# Reading a Helical Binder Against a Plant Carboxypeptidase

The target is a carboxypeptidase from flowering plants (Mesangiospermae), an enzyme of the family that trims amino acids from the C-terminal ends of proteins. The chain used here may be only one domain of it.

Target sequence: MMRPLRLVPGLLLLLLSRPAPAPASTVVTHLPGFDGPLPFYLETGYVGVEEDTGAELFYYFVESERSPGADPVLLWLTGGPRCSGFSGLAFEVGPVKYVLAPYDGGLPQLVYNPLSWTKMASIVFLDSPVCSGFSYARDPEGCDVGDYSSSLQVQRFLIKWFTDHPQYLSNPFYIGGDSYAGKVVPLIAQYISEGIEGRQQPVINLKAIWSATL

The binder is a minibinder of 68 residues folded into three helices. Everything below, structures and binding effects alike, was computed; nothing was measured in a laboratory.

Starting binder sequence: SEERVRFFVVKNNLILLIDVYMYYGARVANDEESYEKARKLRRALHGLMRGDPDAVEEFQKAYDEVFG

This is the structural model for those sequences.
Amino acid sequence: MMRPLRLVPGLLLLLLSRPAPAPASTVVTHLPGFDGPLPFYLETGYVGVEEDTGAELFYYFVESERSPGADPVLLWLTGGPRCSGFSGLAFEVGPVKYVLAPYDGGLPQLVYNPLSWTKMASIVFLDSPVCSGFSYARDPEGCDVGDYSSSLQVQRFLIKWFTDHPQYLSNPFYIGGDSYAGKVVPLIAQYISEGIEGRQQPVINLKAIWSATL
Amino acid sequence: SEERVRFFVVKNNLILLIDVYMYYGARVANDEESYEKARKLRRALHGLMRGDPDAVEEFQKAYDEVFG
């Protein structure tokens, strides 16, 4: 019997334990299950948000297809504790959707979502809190977070993300999420505001917050 | 530097592959077994990234349960 995909030893060494190396982001041109190159810009990466525990948040950034230099930038938090930002990208407001067909055990198929909000806004889909989705901590005790500590980690994420993406600093910025994520959206906004009052850089151009029920 | 770029591309492809299978199982197929296998593979990938003991063997085992 042959295993369909076995990692070679050199690849395993490359996957083993490169802690928080720079650069922290990757441009994704192809998505498993999507035919051909993506017709939109997708970037993924990790951002370290707490040194003591080695907590890192994983994100999916989809740039606006219209006028990314001026269009709004949205942080989208998917509801439910320990949910994935991929849910927002593939089931809620993002640029792809699953083909609903009988499952045959193979790679599921994805297609472009013509109703995507990313046709006119850039969206950061964030795996938050830490240890949900692909966000993780080197110290497993770093997974023990609550609404306040997770919201502070999101604010730290945004400071670092905008530091690494200064081209979006002047864009109007919005924070939103469904259901459970809506609980932390006001806390994140409060931490952003406190950072601005305390002269933290960069200054995030936050315009509004909201919650969506899906 | 080129080797590091290839490393991040491969890791991201594995992350995205796991995402695609896991959320298909959870929300389209309603197949709890497929969802749980993908969750286990995600945990094993994190173990590999942390450098946990036996991480390579645990990842290979979890990978084969999903794709084998």
């Amino acid at each position: 019997m042959m295993r369909p995909l076995r990692l070679v030893p050199g690849l395993l060494l490359l996957l083993l334990s490169r802690p928080a190396p720079a650069p922290a982001s990757t441009v994704v041109t192809h998505l498993p299950g999507f035919d051909g190159p993506l017709p939109f810009y997708l970037e993924t990466g990790y951002v370290g948000v707490e040194e003591d525990t080695g907590a890192e948040l994983f994100y999916y950034f989809v740039e606006s297809e219209r006028s990314p230099g001026a269009d709004p930038v949205l942080l989208w938090l998917t509801g439910g504790p320990r949910c994935s930002g991929f849910s927002g990208l593939a089931f809620e407001v993002g640029p792809v959707k699953y083909v609903l067909a009988p499952y045959d055990g193979g790679l599921p198929q994805l297609v472009y979502n013509p109703l995507s909000w990313t046709k006119m806004a850039s969206i950061v889909f964030l795996d938050s809190p830490v240890c949900s989705g692909f966000s993780y901590a080197r110290d497993p005790e770093g997974c023990d977070v609550g609404d306040y500590s997770s919201s502070l980690q999101v604010q730290r994420f945004l400071i670092k993300w905008f530091t690494d993406h200064p081209q979006y600093l002047s864009n109007p910025f919005y924070i939103g999420g469904d259901s459970y994520a809506g609980k932390v959206v006001p806390l994140i906004a409060q931490y952003i505001s406190e950072g601005i009052e305390g002269r933290q850089q960069p200054v995030i151009n936050l315009k509004a917050i909201w919650s969506a029920t899906l | 530097s080129e080797e590091r770029v290839r490393f991040f591309v491969v890791k991201n492809n594995l992350i995205l592959l796991i995402d695609v299978y896991m959320y298909y199982g959870a929300r389209v197929a309603n197949d709890e077994e497929s969802y749980e296998k993908a969750r286990k593979l995600r945990r094993a990938l994190h173990g590999l990234m942390r450098g946990d003991p036996d991480a390579v063997e645990e990842f290979q085992k979890a990978y084969d349960e999903v794709f084998g």

The target site is mostly greasy and rich in aromatics. F58, Y60, F86, F134 and Y136 offer broad ring surfaces, while V28, L31, P32, L107, P108 and L110 add smaller hydrophobic ones. Polar features are interspersed: the hydroxyls of T44, Y60 and S84, the positive charge of R82, and exposed backbone around G133 and F134. In the starting model, binder helix 1 supplied most of the contacts, helix 2 covered F134 and Y136, and helix 3 lay at the edge.

## 1. D19H and Y21R

This candidate combined two changes on helix 1, D19H and Y21R. Computed binding went down by a large margin, so the starting design remained the running best. Binder D19 had hydrogen-bonded to target Y60 beside F86 and F134; H19 kept those contacts and added a hydrogen bond to S84. Binder Y21 had lain against G106, L107 and P108, whereas R21 only grazed Y103, G105 and G106. The lost aromatic packing probably hurt, but the pair was tested together, so D19H may share the blame.

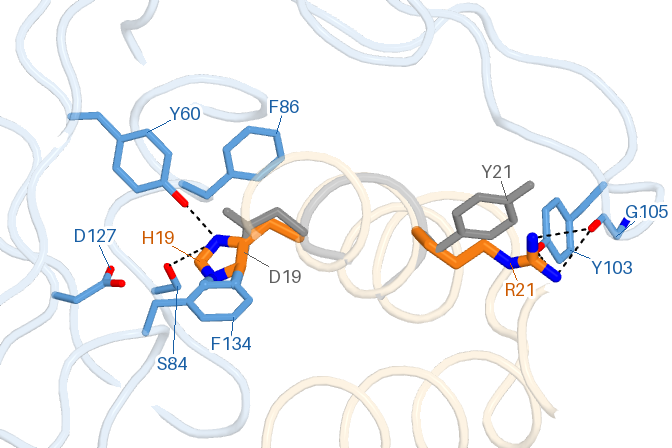
Binder changes D19H and Y21R near target Y60, F86, Y103 and F134, with the old side chains in gray, the new ones in orange and the target's residues in blue. The close-ups each come from a single predicted structure, whose polar contacts are dashed; the discussion ignores those that don't recur across predictions.

## 2. H46I

The single change here was H46I, on helix 2. Computed binding went up, and the candidate became the running best. Binder H46 had touched target F134 and Y136, and its side chain had hydrogen-bonded to the backbone of F134. I46 gave up that hydrogen bond but stayed against both rings. A plausible reason is that a purely hydrophobic side chain suits this aromatic patch better than a polar one.

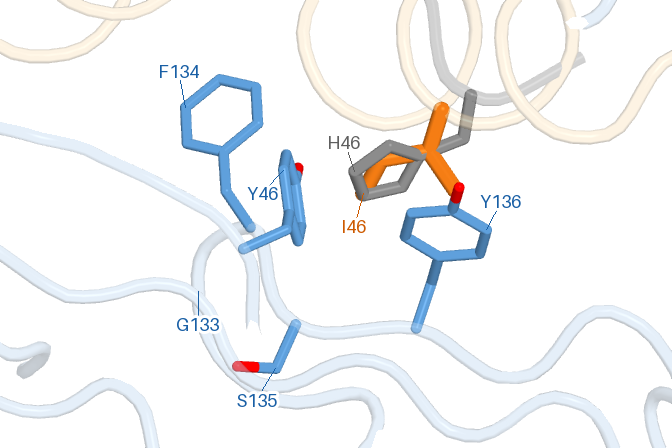
Binder change H46I beside target F134 and Y136.

## 3. I15V

On helix 1, I15V shortened a hydrophobic side chain slightly. Computed binding was about level with the running best, which was kept. Both I15 and V15 sat against target F58 and F134. The two side chains are similarly greasy and differ little in size, which probably explains the small effect.

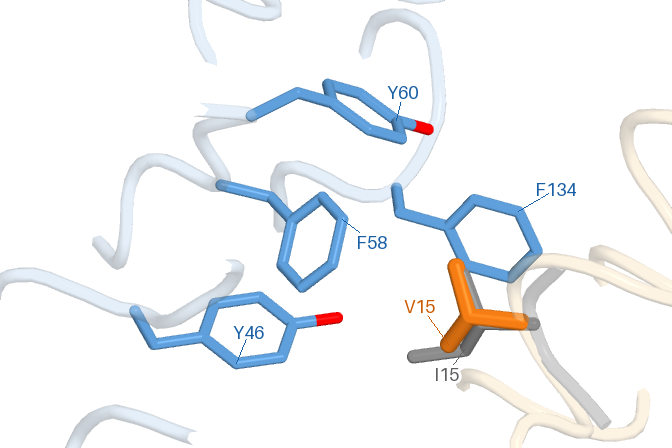
Binder change I15V near target F58 and F134.

## 4. F8S and N12P

Two changes near the start of helix 1 came together: F8S and N12P. Computed binding hardly moved, and the running best stayed in place. Binder F8 had covered target A20, P21 and P23, while S8 held no steady contact. Binder N12 had hydrogen-bonded to T26 and T44; P12 kept only its packing against T26. The contacts don't explain why so much could be lost at so little predicted cost. Perhaps this end of the helix contributed little, though one change could also have masked the other.

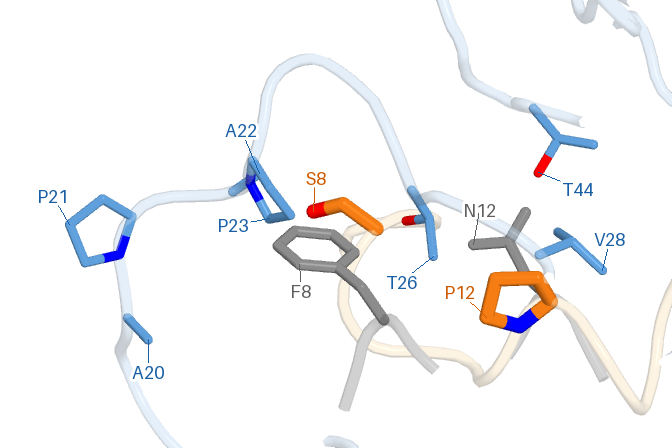
Binder changes F8S and N12P near target A20, P21, P23, T26 and T44.

## 5. F59I

F59I replaced an aromatic side chain on helix 3 with a smaller aliphatic one. Computed binding was essentially unchanged, so the running best carried on. Binder F59 had touched only target L13, and I59 lost even that. A single contact at the edge of the interface was probably worth little.

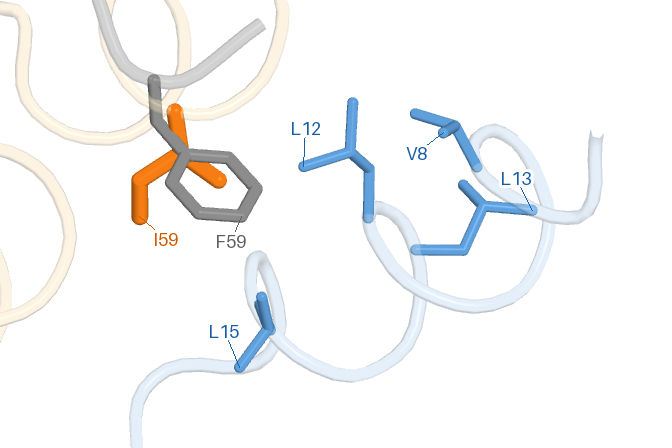
Binder change F59I near target L13 and its neighbors L12 and L15.

## 6. L17R and G25V

Both changes in this candidate, L17R and G25V, were on helix 1. Computed binding rose, and the pair was carried forward as the new running best. Binder L17 had rested on target P32; R17 kept that contact and also reached L107. Binder G25 had touched nothing steadily, while V25 met the ring of Y103. Both positions therefore gained contact, a likely source of the improvement, but their separate shares are unknown.

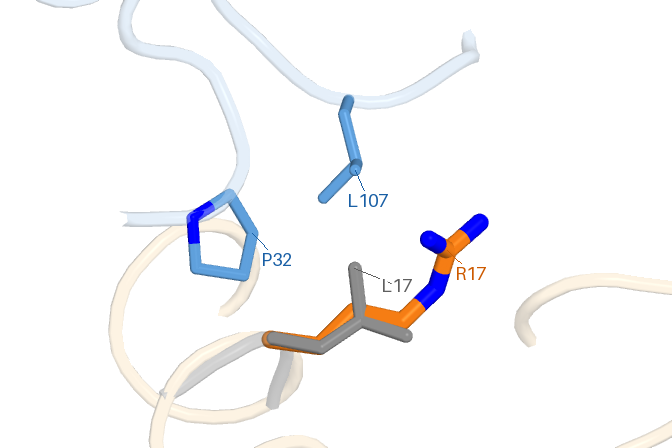
Binder change L17R beside target P32 and L107.

## 7. L16D and E32W

This candidate paired L16D on helix 1 with E32W at the start of helix 2. Computed binding dropped steeply, and the running best was retained. Binder L16 had been surrounded by target V28, L31, P32 and Y60, and binder E32 had formed a salt bridge with R82. The model of the variant was too uncertain to assign new contacts. Placing a negative charge among hydrophobic residues is a likely cause, but losing the charge that paired with R82 may also have mattered.

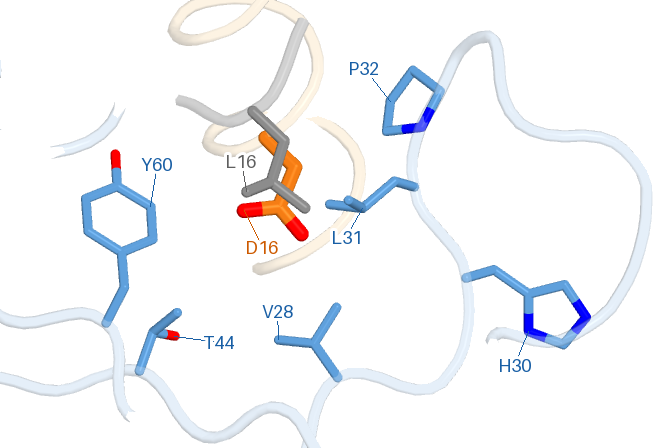
Binder change L16D near target V28, L31, P32 and Y60.

## 8. L16T and Y23V

Here L16T was joined by Y23V, also on helix 1. Computed binding was nearly the same as before, so the running best did not change. T16 kept contact with target L31 and Y60 but lost V28 and P32. Binder Y23 had touched R82, C83, S84, F86 and F91 and hydrogen-bonded to S84; V23 instead met F86, S87 and Y98. Threonine is smaller than leucine but uncharged, which may be why position 16 tolerated it in this pairing.

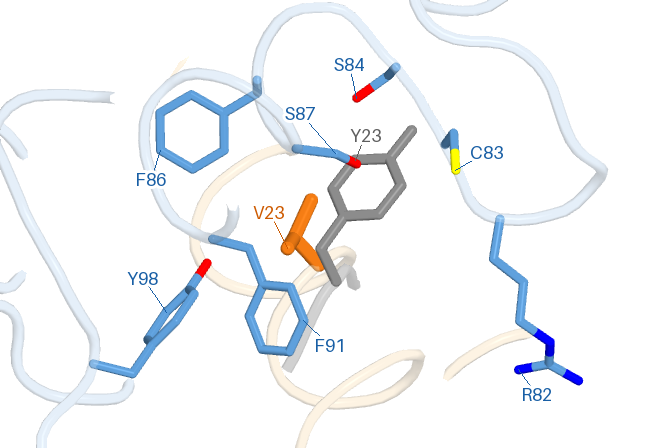
Binder change Y23V near target R82, S84, F86, F91 and Y98.

## 9. R4E and R27V

R4E and R27V each removed a positive charge from helix 1, and R4E put a negative one in its place. Computed binding fell far below the running best, which stayed as it was. Binder R4 had only brushed target A20, and binder R27 had lain along the ring of F91. No reliable placement was predicted for the new side chains. Those modest contacts don't account for so large a drop, and the two changes can't be separated.

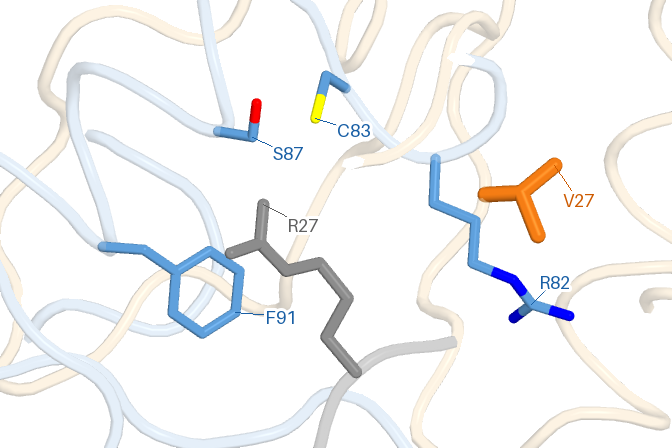
Binder change R27V laid onto the earlier design's pose, near target F91, S87 and R82.

## 10. M49I

M49I exchanged one hydrophobic side chain for another on helix 2. Computed binding was practically unaltered, and the running best was kept. Binder M49 had touched target Y46, whereas I49 touched Y136. Nearby, binder R50 gained a side-chain hydrogen bond to the backbone of A137, while the backbone of binder Y24 lost one to Y98. Trading one tyrosine contact for another probably left little net effect.

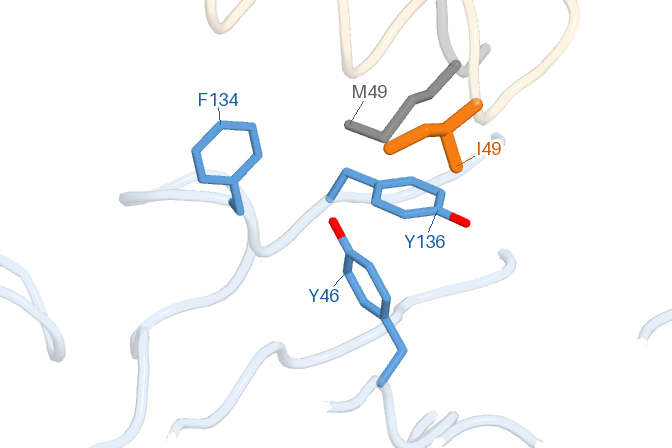
Binder change M49I between target Y46 and Y136.

## 11. R4M and V20E

This candidate brought together R4M and V20E, both on helix 1. Computed binding worsened greatly, leaving the running best in place. M4 gained contacts with target R18 and A20. Binder V20 had been enclosed by L31, F86, P108 and L110; E20 stayed near F86 and L110, and its backbone hydrogen bond to Y98 persisted. The likeliest culprit is a negative charge in greasy surroundings, although R4M can't be cleared.

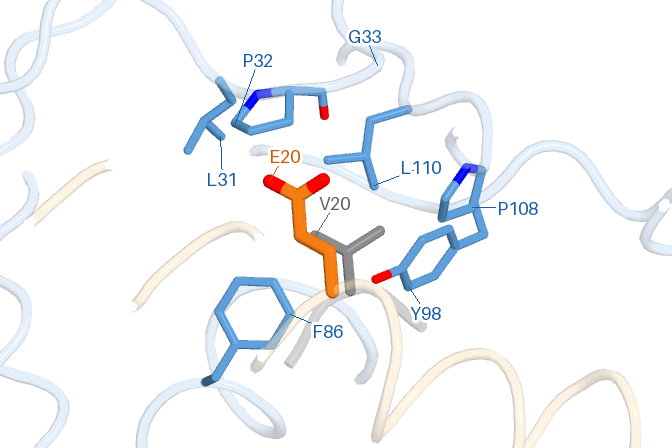
Binder change V20E near target L31, P32, F86, P108 and L110.

## 12. A55K

A55K put a long, charged side chain on helix 3. Computed binding stayed about where it was, and so did the running best. Neither A55 nor K55 held a steady contact with the target, which fits the lack of effect.

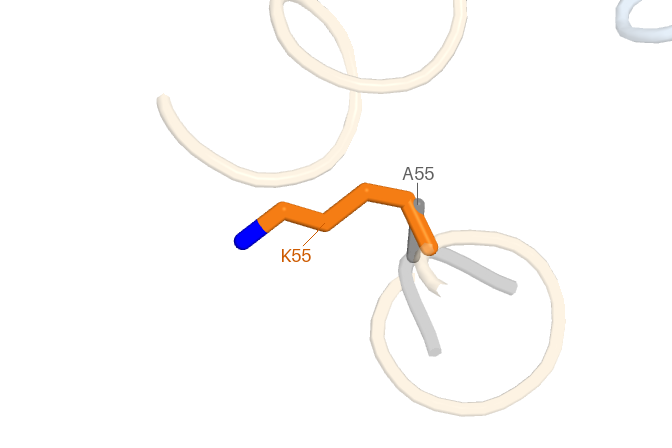
Binder change A55K on helix 3, with no target residue close enough to be drawn.

## 13. Y23V and A38F

Y23V returned, this time with A38F on helix 2. Computed binding was again roughly equal to the running best, which was not replaced. V23 made the same exchange as before, giving up target R82, C83, S84 and F91 for S87 and Y98 while keeping F86. A38 had touched nothing, and F38 came only marginally near Y103. A hydrophobic contact with F86 survived, which may have softened the loss of the tyrosine.

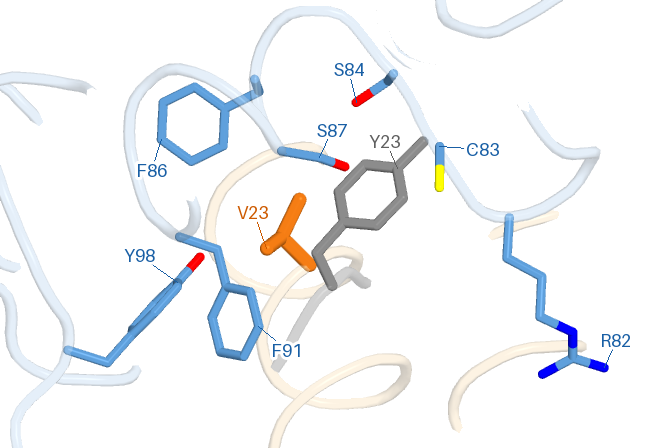
Binder change Y23V, in the candidate with A38F, near target S84, F86, S87 and Y98.

## 14. Y23V and M49I

Two changes already seen in other candidates, Y23V and M49I, were combined. Computed binding was much the same as the running best, which held its place. V23 again met target F86, S87 and Y98, and I49 again touched Y136 instead of Y46. Binder R27 also gained a salt bridge with E92. Both replacements kept hydrophobic contact with the target, consistent with the small net effect.

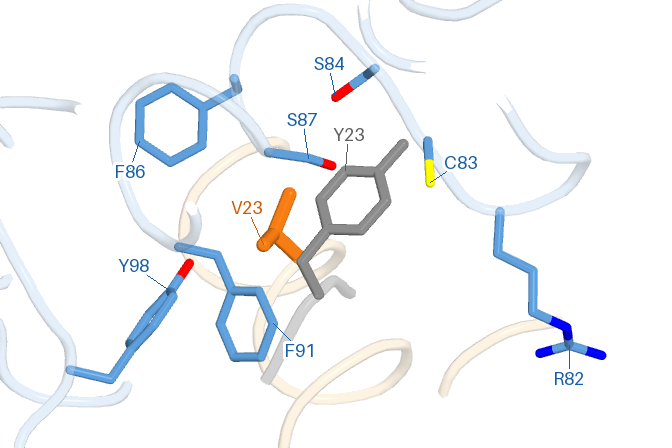
Binder change Y23V, in the candidate with M49I, near target F86, S87, F91 and Y98.

## 15. V56Y

V56Y placed a larger aromatic side chain on helix 3. Computed binding showed no clear shift, so the running best stood. Neither V56 nor Y56 had a steady target contact, so little effect would be expected.

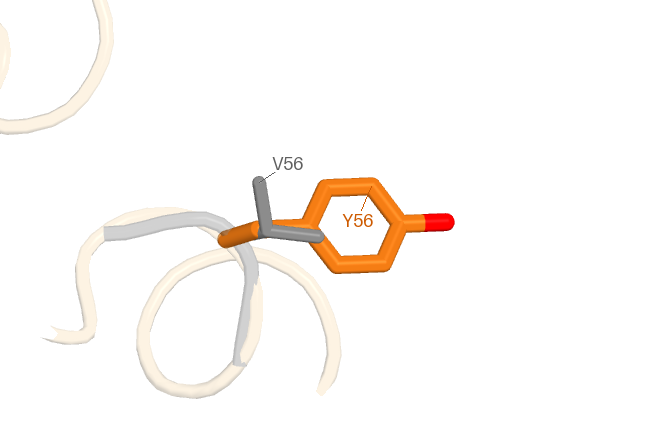
Binder change V56Y on helix 3, with no target residue close enough to be drawn.

## The final design

The overall best was the candidate carrying H46I, L17R and G25V. Its computed binding was far better than that of the starting design, and its interface was modelled with confidence.

Final binder sequence: SEERVRFFVVKNNLILRIDVYMYYVARVANDEESYEKARKLRRALIGLMRGDPDAVEEFQKAYDEVFG

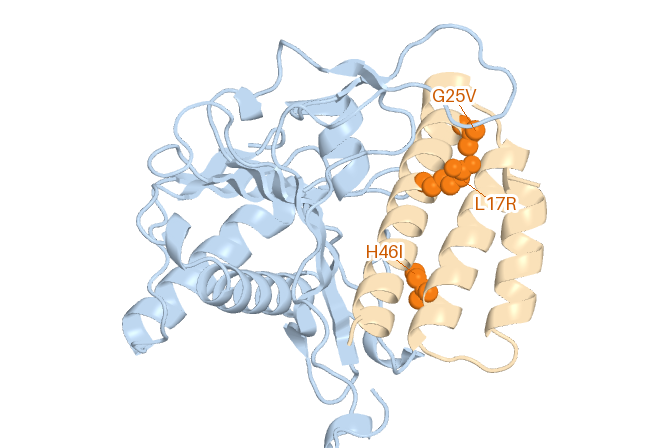
The whole final complex, with the target in pale blue, the binder in pale orange and the side chains that differ from the start as orange spheres.

## What this target wants from a binder

The predictions favor a helix 1 that keeps uncharged side chains where the target is greasiest. Position 16 faces V28, L31, P32 and Y60; leucine fits, threonine seemed tolerable, and aspartate came with a steep loss. Position 20, among L31, F86, P108 and L110, suits valine, while glutamate is best avoided. Both warnings come from paired changes. Position 15 accepts isoleucine or valine against F58 and F134.

Position 23 tolerated either tyrosine or valine beside F86, though valine was always tested with a partner. Arginine at 17, near P32 and L107, and valine at 25, near Y103, are favored as a pair. On helix 2, isoleucine at 46 suits F134 and Y136 better than histidine, and position 49 accepts methionine or isoleucine.

Polar groups have a place where they find partners: D19 with Y60, E32 with R82, and R42 with the backbone of G133. Caution is sensible at 4, 19, 21, 27 and 32, where changes accompanied large predicted losses without being isolated. The helix 3 positions tested, 55, 56 and 59, appear to offer little leverage.